# Fitting a minibinder to a DUF2283 protein

The surface this binder covers is mostly beta strand, bordered by loops and part of a helix. It offers hydrophobic side chains, exposed backbone and a few charged groups. It belongs to a DUF2283 domain-containing protein from an unclassified Methanosphaera, and its partner here is a helical minibinder of 93 residues.

Target sequence: METITIKEDNLNDFIIDNFTENSLVEISFNRVFIPGILLNINDDDELILTLRLQGQLLHQTVDINIDEIKSEVVEIRYSDVDEQINLVVI

Starting binder: EEAYRLIAQILGPFTDEQQQFIIALYFLLKSSGDQAFFDEYLQILRDFLGEDGEDPAVRKAFLERLVSLYKRFAEKNGIEIDDADFEALLNQQ

Structure prediction before any mutation:
């Protein structure tokens, strides 16, 4: 697993450039990770990730607006068949 | 934005699984576009902030309200649920 430290201002471009569909994404919110399978990336205006939730109770598909939550996101974990990244946001 | 900050204020006393449920439910209801369910979610959070979150009975009552909200949402949208899964969530410390 590779740990990358990134400034908040660069988070959107990193996701757009490096995340692929059908990957596992875990987004931090305070101290809790929300796991989901990445189904779509939409960056027409704000950056919106469509995730199929992989938690214990909720498995629905949700849209997460990264620009709305990025001030609270401190870590994103990304996994696909080739790589595992722990993205630390400062 | 302000709803997101409200969630951050309440999470500390809850277990990791309970926090995941609270957060995932936020995203689900927001994504649904059903304002009535989302407004009720927010009101449940506001009511909890006015109570003692260190009291296990208060936390359980809060989680019971959220589970009830999700079950009504699930019924309206044809989502199948297993009540046993939520019983375990409600009894965590």
């Amino acid at each position: 697993m590779e740990t990358i430290t990134i400034k908040e201002d660069n988070l959107n471009d990193f996701i757009i450039d490096n995340f692929t569909e059908n990957s596992l994404v875990e987004i931090s919110f305070n101290r809790v990770f929300i796991p989901g399978i990445l189904l779509n990336i939409n960056d027409d205006d704000e950056l919106i990730l469509t995730l199929r939730l992989q938690g214990q109770l909720l498995h629905q598909t949700v849209d997460i607006n990264i620009d709305e939550i990025k001030s609270e996101v401190v870590e994103i974990r990304y996994s696909d068949v080739d790589e595992q990244i722990n993205l630390v946001v400062i | 934005e302000e709803a997101y900050r409200l969630i951050a204020q309440i999470l500390g006393p809850f277990t990791d699984e309970q926090q995941q449920f609270i957060i995932a439910l936020y995203f689900l209801l927001k994504s649904s576009g059903d304002q009535a369910f989302f407004d009720e979610y927010l009101q449940i959070l506001r009511d909890f902030l006015g109570e003692d979150g260190e009291d296990p009975a208060v936390r359980k009552a809060f989680l019971e309200r959220l589970v009830s909200l999700y079950k009504r949402f699930a019924e309206k949208n044809g989502i199948e649920i297993d009540d046993a899964d939520f019983e375990a969530l409600l009894n965590q410390q």

The structures and binding outcomes below are all computer predictions, with nothing measured in the lab. Every mutation is in the binder, and each mutant is compared with the baseline, the best design up to that point.

1. What does D85V do in helix 5, where the aspartate rests against target L57? Predicted affinity hardly moves, and the baseline stays. Valine touches the same leucine, so a more hydrophobic partner here seems to add little.

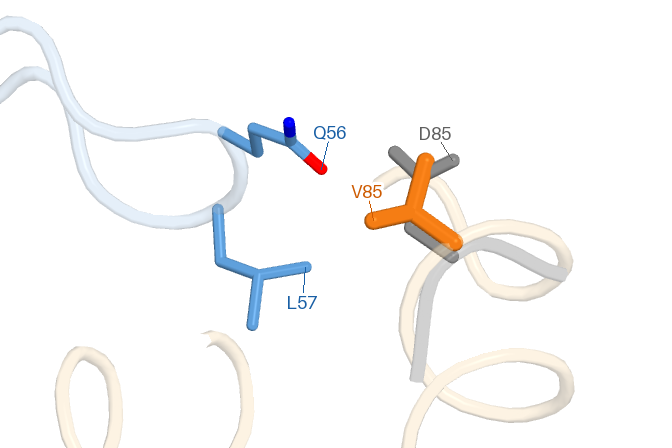
D85V beside target Q56 and L57, with the old side chain in gray, the new one in orange and target residues in blue. Only one of the repeated predictions is pictured each time, with dashes for its possible hydrogen bonds; the text counts only contacts that most of the models share.

2. How does E17D fare, shortening a helix 2 glutamate that lies against target Q56? It is predicted to be harmless, but is not kept. Aspartate scarcely reaches Q56, which suggests that this contact contributes little.

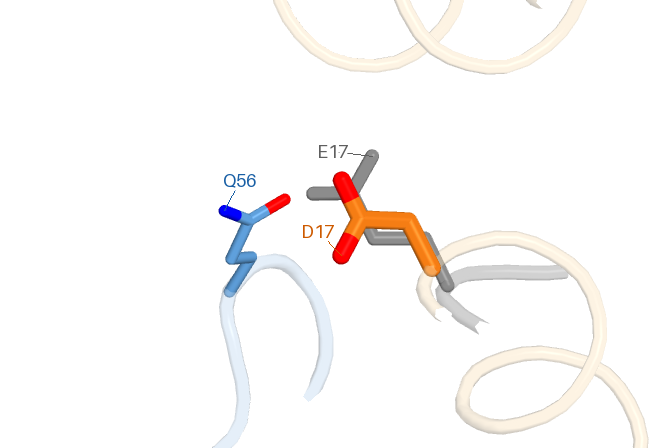
E17D beside target Q56.

3. Binder S31 touches target V62 and hydrogen bonds to the backbone of target D63, so what happens with S31A? The result is a predicted loss, and serine stays. Alanine still meets V62 but has no hydroxyl for the hydrogen bond, the likely source of the cost.

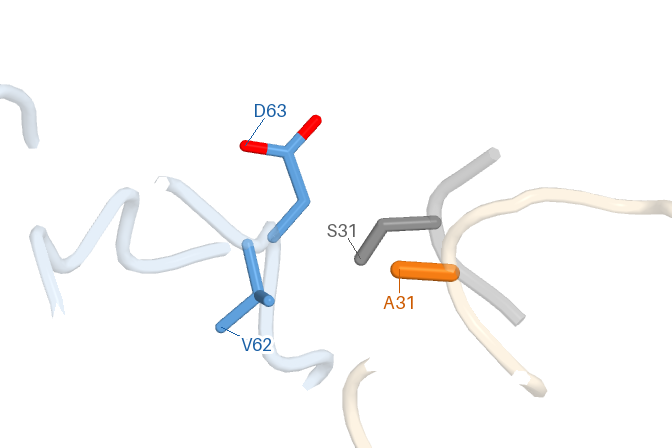
S31A with target V62 and D63.

4. What about I23K and L25I together in helix 2? Binder I23 sits among target F29, V32 and I34, while L25 only grazes target L58. The pair is predicted to destabilize the complex greatly and is dropped. Lysine hydrogen bonds to the backbone of F29 and V32 and still touches F29 and I34, and the new isoleucine settles against L58. Placing a charge in this hydrophobic patch probably costs more than the bonds repay, though L25I may share the blame.

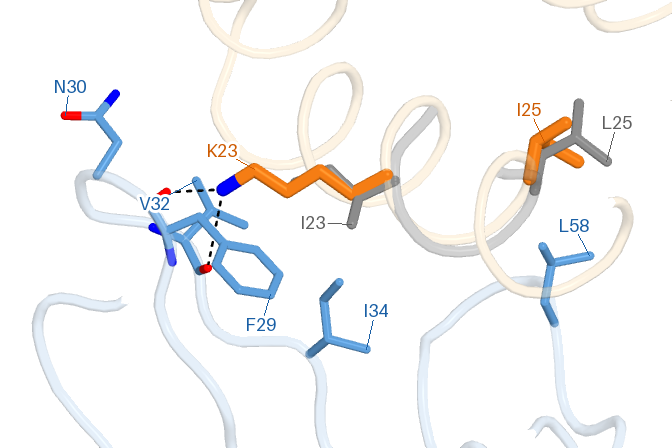
I23K and L25I with target F29, N30, V32, I34 and L58.

5. How does that patch of target F29, V32 and I34 respond to I23W? Predicted binding is about the same, so isoleucine remains. Tryptophan keeps F29 and I34 but gives up V32. The position appears to tolerate extra bulk when the side chain is hydrophobic.

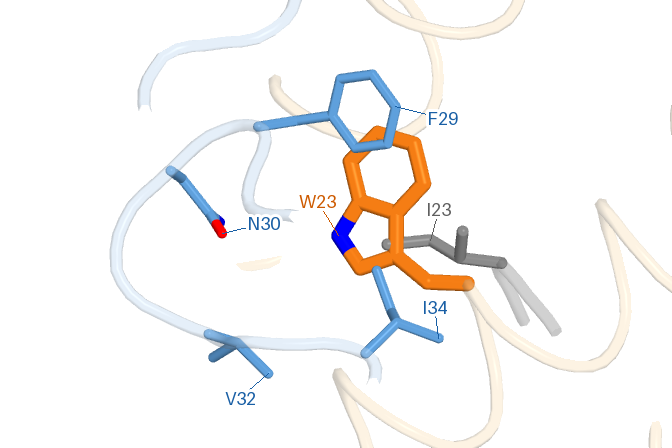
I23W with target F29, N30, V32 and I34.

6. What follows from combining Q19V and Y70K? Binder Q19 leans on target V32, while Y70, in helix 4, touches target L58 and hydrogen bonds to target Q60. Predicted affinity is lower, and neither mutation is kept. The new residues still reach V32 and L58, but the Q60 bond disappears, and binder F21 parts from L58. This mutant alone cannot say which mutation is responsible.

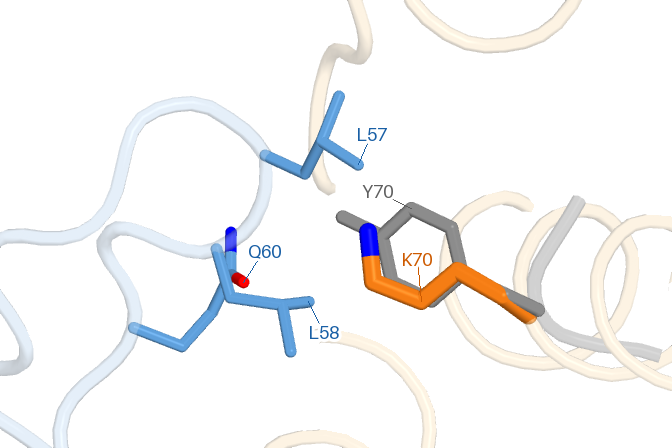
Y70K with target L57, L58 and Q60.

7. Does D16Y matter, at a helix 2 aspartate that only brushes target V32? It brings a predicted gain and joins the baseline. Tyrosine lies against V32 and hydrogen bonds to the backbone of target F33. Its longer reach probably lets it use both the greasy side chain and the polar backbone of this strand.

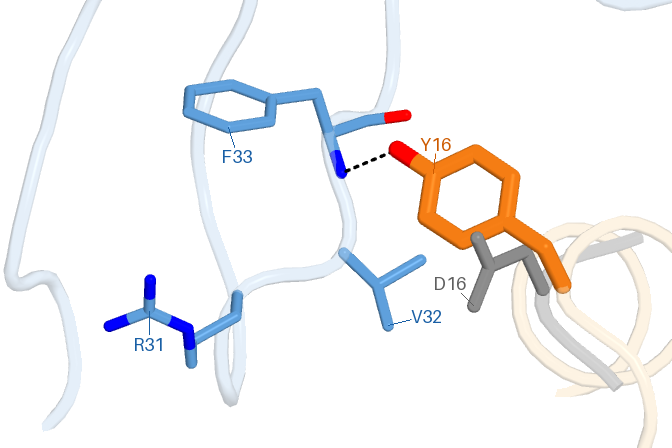
D16Y with target R31, V32 and F33.

8. What does Y70F change, where the tyrosine contacts target L58 and hydrogen bonds to target Q60? The prediction is essentially level, and tyrosine stays. Phenylalanine keeps L58 without the bond, so that bond looks dispensable and is a poor explanation for mutant 6.

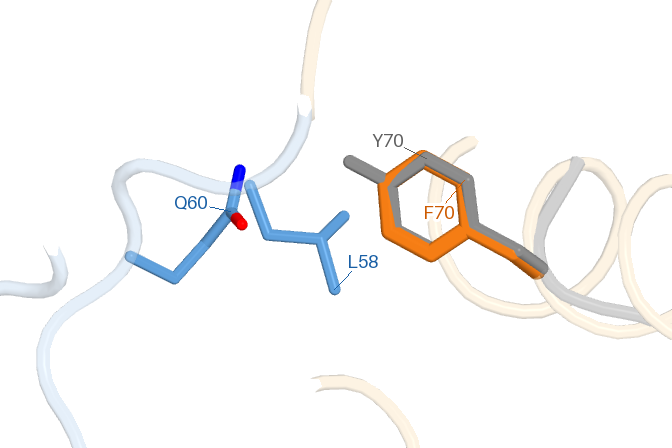
Y70F with target L58 and Q60.

9. Binder Q20 touches target V32 and I34 and hydrogen bonds to the backbone of target F33, so how does Q20I do? It is predicted to be harmful and is set aside. Isoleucine retains only the I34 contact. Even among hydrophobic neighbors, this position seems to need glutamine's length and a polar tip for the backbone.

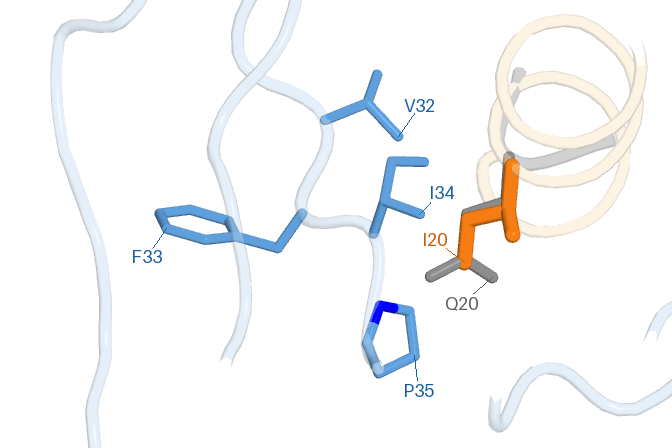
Q20I with target V32, F33, I34 and P35.

10. What does Q19V do by itself, replacing the glutamine against target V32? Predicted affinity is lower, leaving the baseline as it is. Valine still touches V32, but binder I23 loses its contact there, and the backbone of binder F14 gains a hydrogen bond to target R31. A beta-branched residue may suit this helix poorly and shift its fit. Q19V could therefore account for the loss in mutant 6, although the baselines differ.

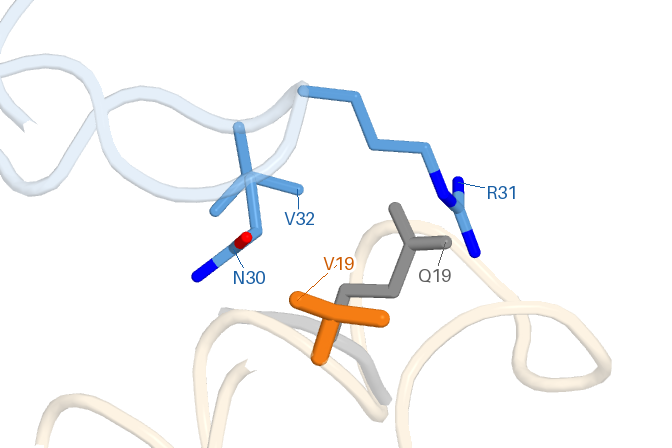
Q19V with target N30, R31 and V32.

11. How do Y16R and F27V fare together? Binder Y16 engages target V32 and the F33 backbone, and F27, farther along helix 2, touches target I64 and I69. The pair is predicted to destabilize the complex and is not retained. Arginine only skims target R31 and V32 and lacks the backbone bond, while valine meets target F29, V62 and I64. Losing the tyrosine is a plausible cause, given mutant 7, but the two effects are not separated.

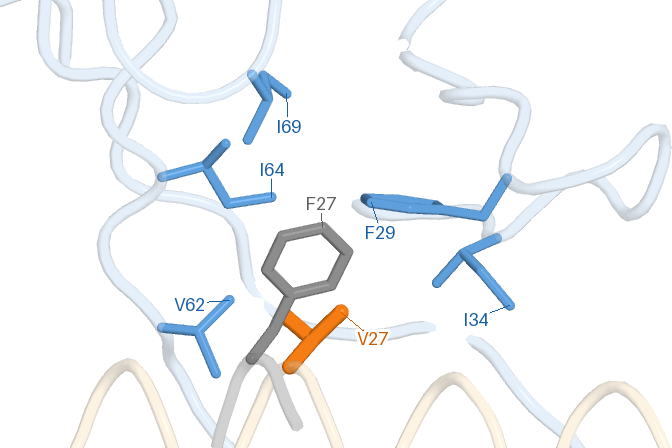
F27V with target F29, I34, V62, I64 and I69.

12. What happens near the target's helix with Y4K and K30N? Binder Y4, in helix 1, touches target F29, E68, I69 and E72, and binder K30 forms a salt bridge with E68. There is no clear predicted change, and the baseline holds. The new lysine touches F29 and hydrogen bonds to the E68 backbone, while asparagine also hydrogen bonds to E68. These bonds may offset what is lost.

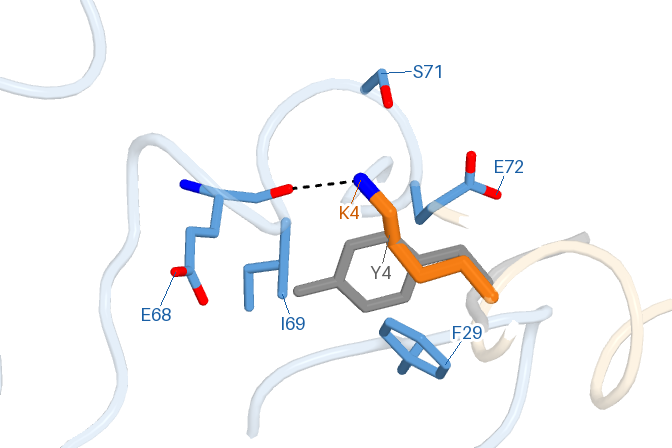
Y4K with target F29, E68, I69, S71 and E72.

13. What comes of F27L, which replaces the ring lying against target I64 and I69? It is predicted to be helpful and is carried forward. Leucine contacts target F29 and I34 instead, and neighboring binder L28 now reaches target L58. The smaller, flexible side chain may fit better into the hydrophobic patch that binder I23 also uses.

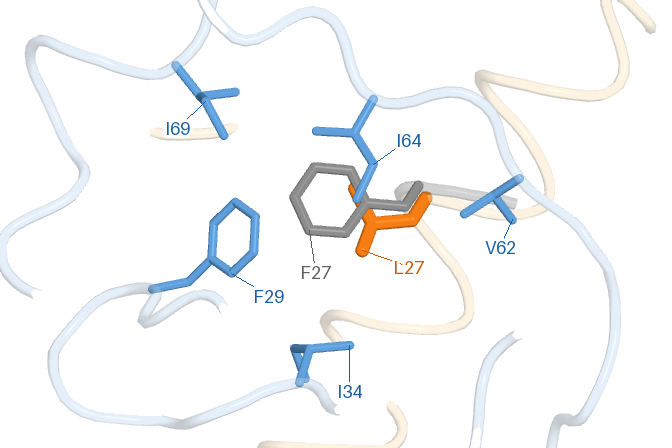
F27L with target F29, I34, V62, I64 and I69.

14. Binder A8, in helix 1, hardly reaches target N30, so what does A8Y do? Predicted affinity stays about where it is, and alanine remains. Tyrosine rests against target F29 and N30, but binder L11 loses N30 and binder L28 loses target L58. The added bulk may simply trade some contacts for others.

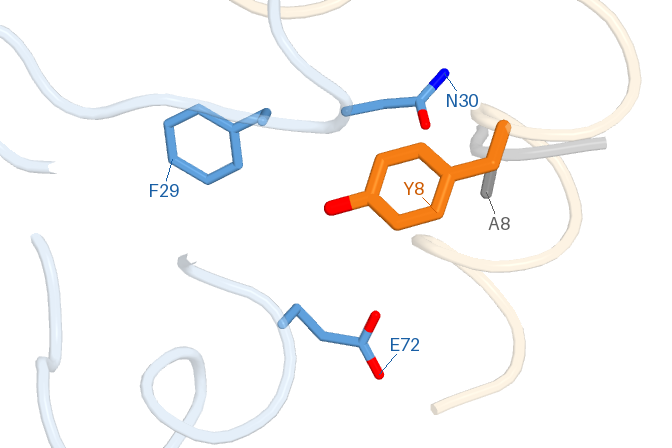
A8Y with target F29, N30 and E72.

15. What about E1S at the N-terminus together with F38I in helix 3, where neither original residue has a lasting target contact? Predicted affinity is higher, and both enter the baseline. Serine only grazes target E72, isoleucine makes no consistent contact, and binder A24 and L28 lose touch with target L58. The contacts do not explain this gain, and neither mutation can take the credit alone.

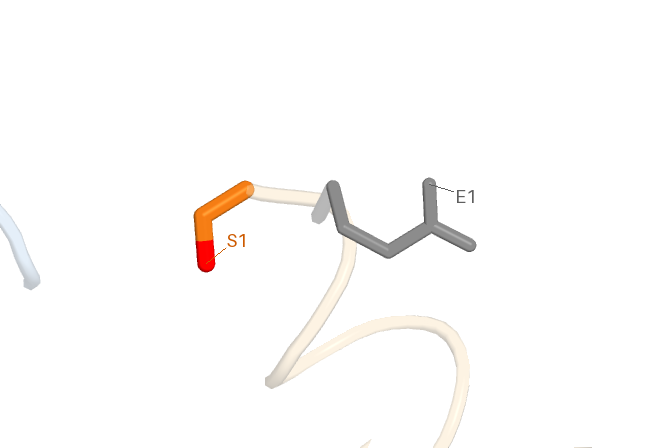
E1S, with the old binder laid onto the new pose and no target residue close enough to be drawn.

16. How do A8S and I79T play out, when binder A8 just brushes target N30 and I79, in a loop, lies against target Q60? Together they are predicted to be neutral, and neither is kept. Serine remains at the fringe of N30, while threonine largely lets go of Q60, hinting that close contact there is not essential.

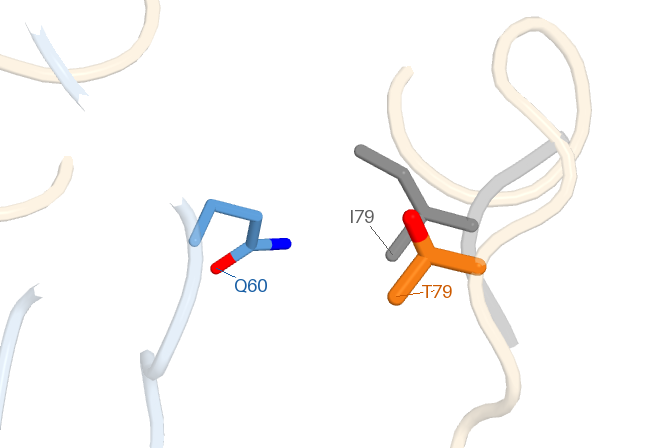
I79T beside target Q60.

The best design overall is mutant 15, which carries E1S, D16Y, F27L and F38I. Its predicted affinity is far higher than that of the starting binder, and its interface is modelled with confidence.

Final binder: SEAYRLIAQILGPFTYEQQQFIIALYLLLKSSGDQAFIDEYLQILRDFLGEDGEDPAVRKAFLERLVSLYKRFAEKNGIEIDDADFEALLNQQ

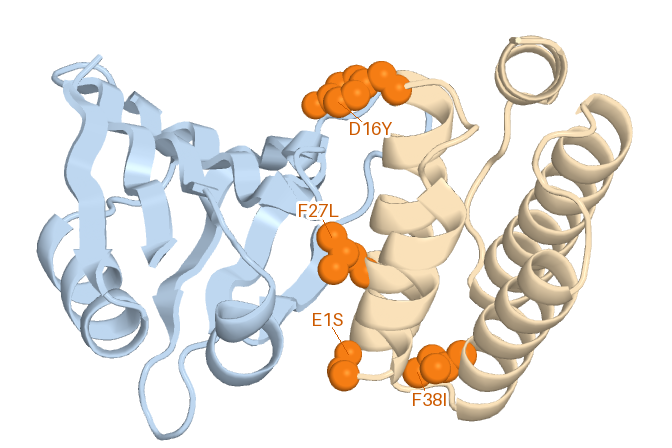
The whole final complex, with the target in pale blue, the binder in pale orange and side chains that differ from the start as orange spheres.

So what does this target want from a binder? The predictions favor an interface carried by helix 2, with hydrophobic side chains at binder positions 23 and 27 against target F29 and I34. Isoleucine or tryptophan serves at 23, and leucine is preferred to phenylalanine at 27. On either side, they favor residues that touch a target valine while hydrogen bonding to strand backbone: binder Y16 and Q20 at target V32 and F33, and binder S31 at target V62 and D63.

The surrounding contacts look more forgiving. Binder F21, F86 and L89 cover target L57 but are untested, while the substitutions tried at binder positions 8, 17, 79 and 85, the pair at 4 and 30, and removal of the Y70 hydroxyl change little. The predictions argue against stripping the hydrogen bonding groups from binder positions 20 and 31, and against valine at 19. Less certainly, since each comes paired with another mutation, they also discourage arginine at 16 and especially lysine at 23.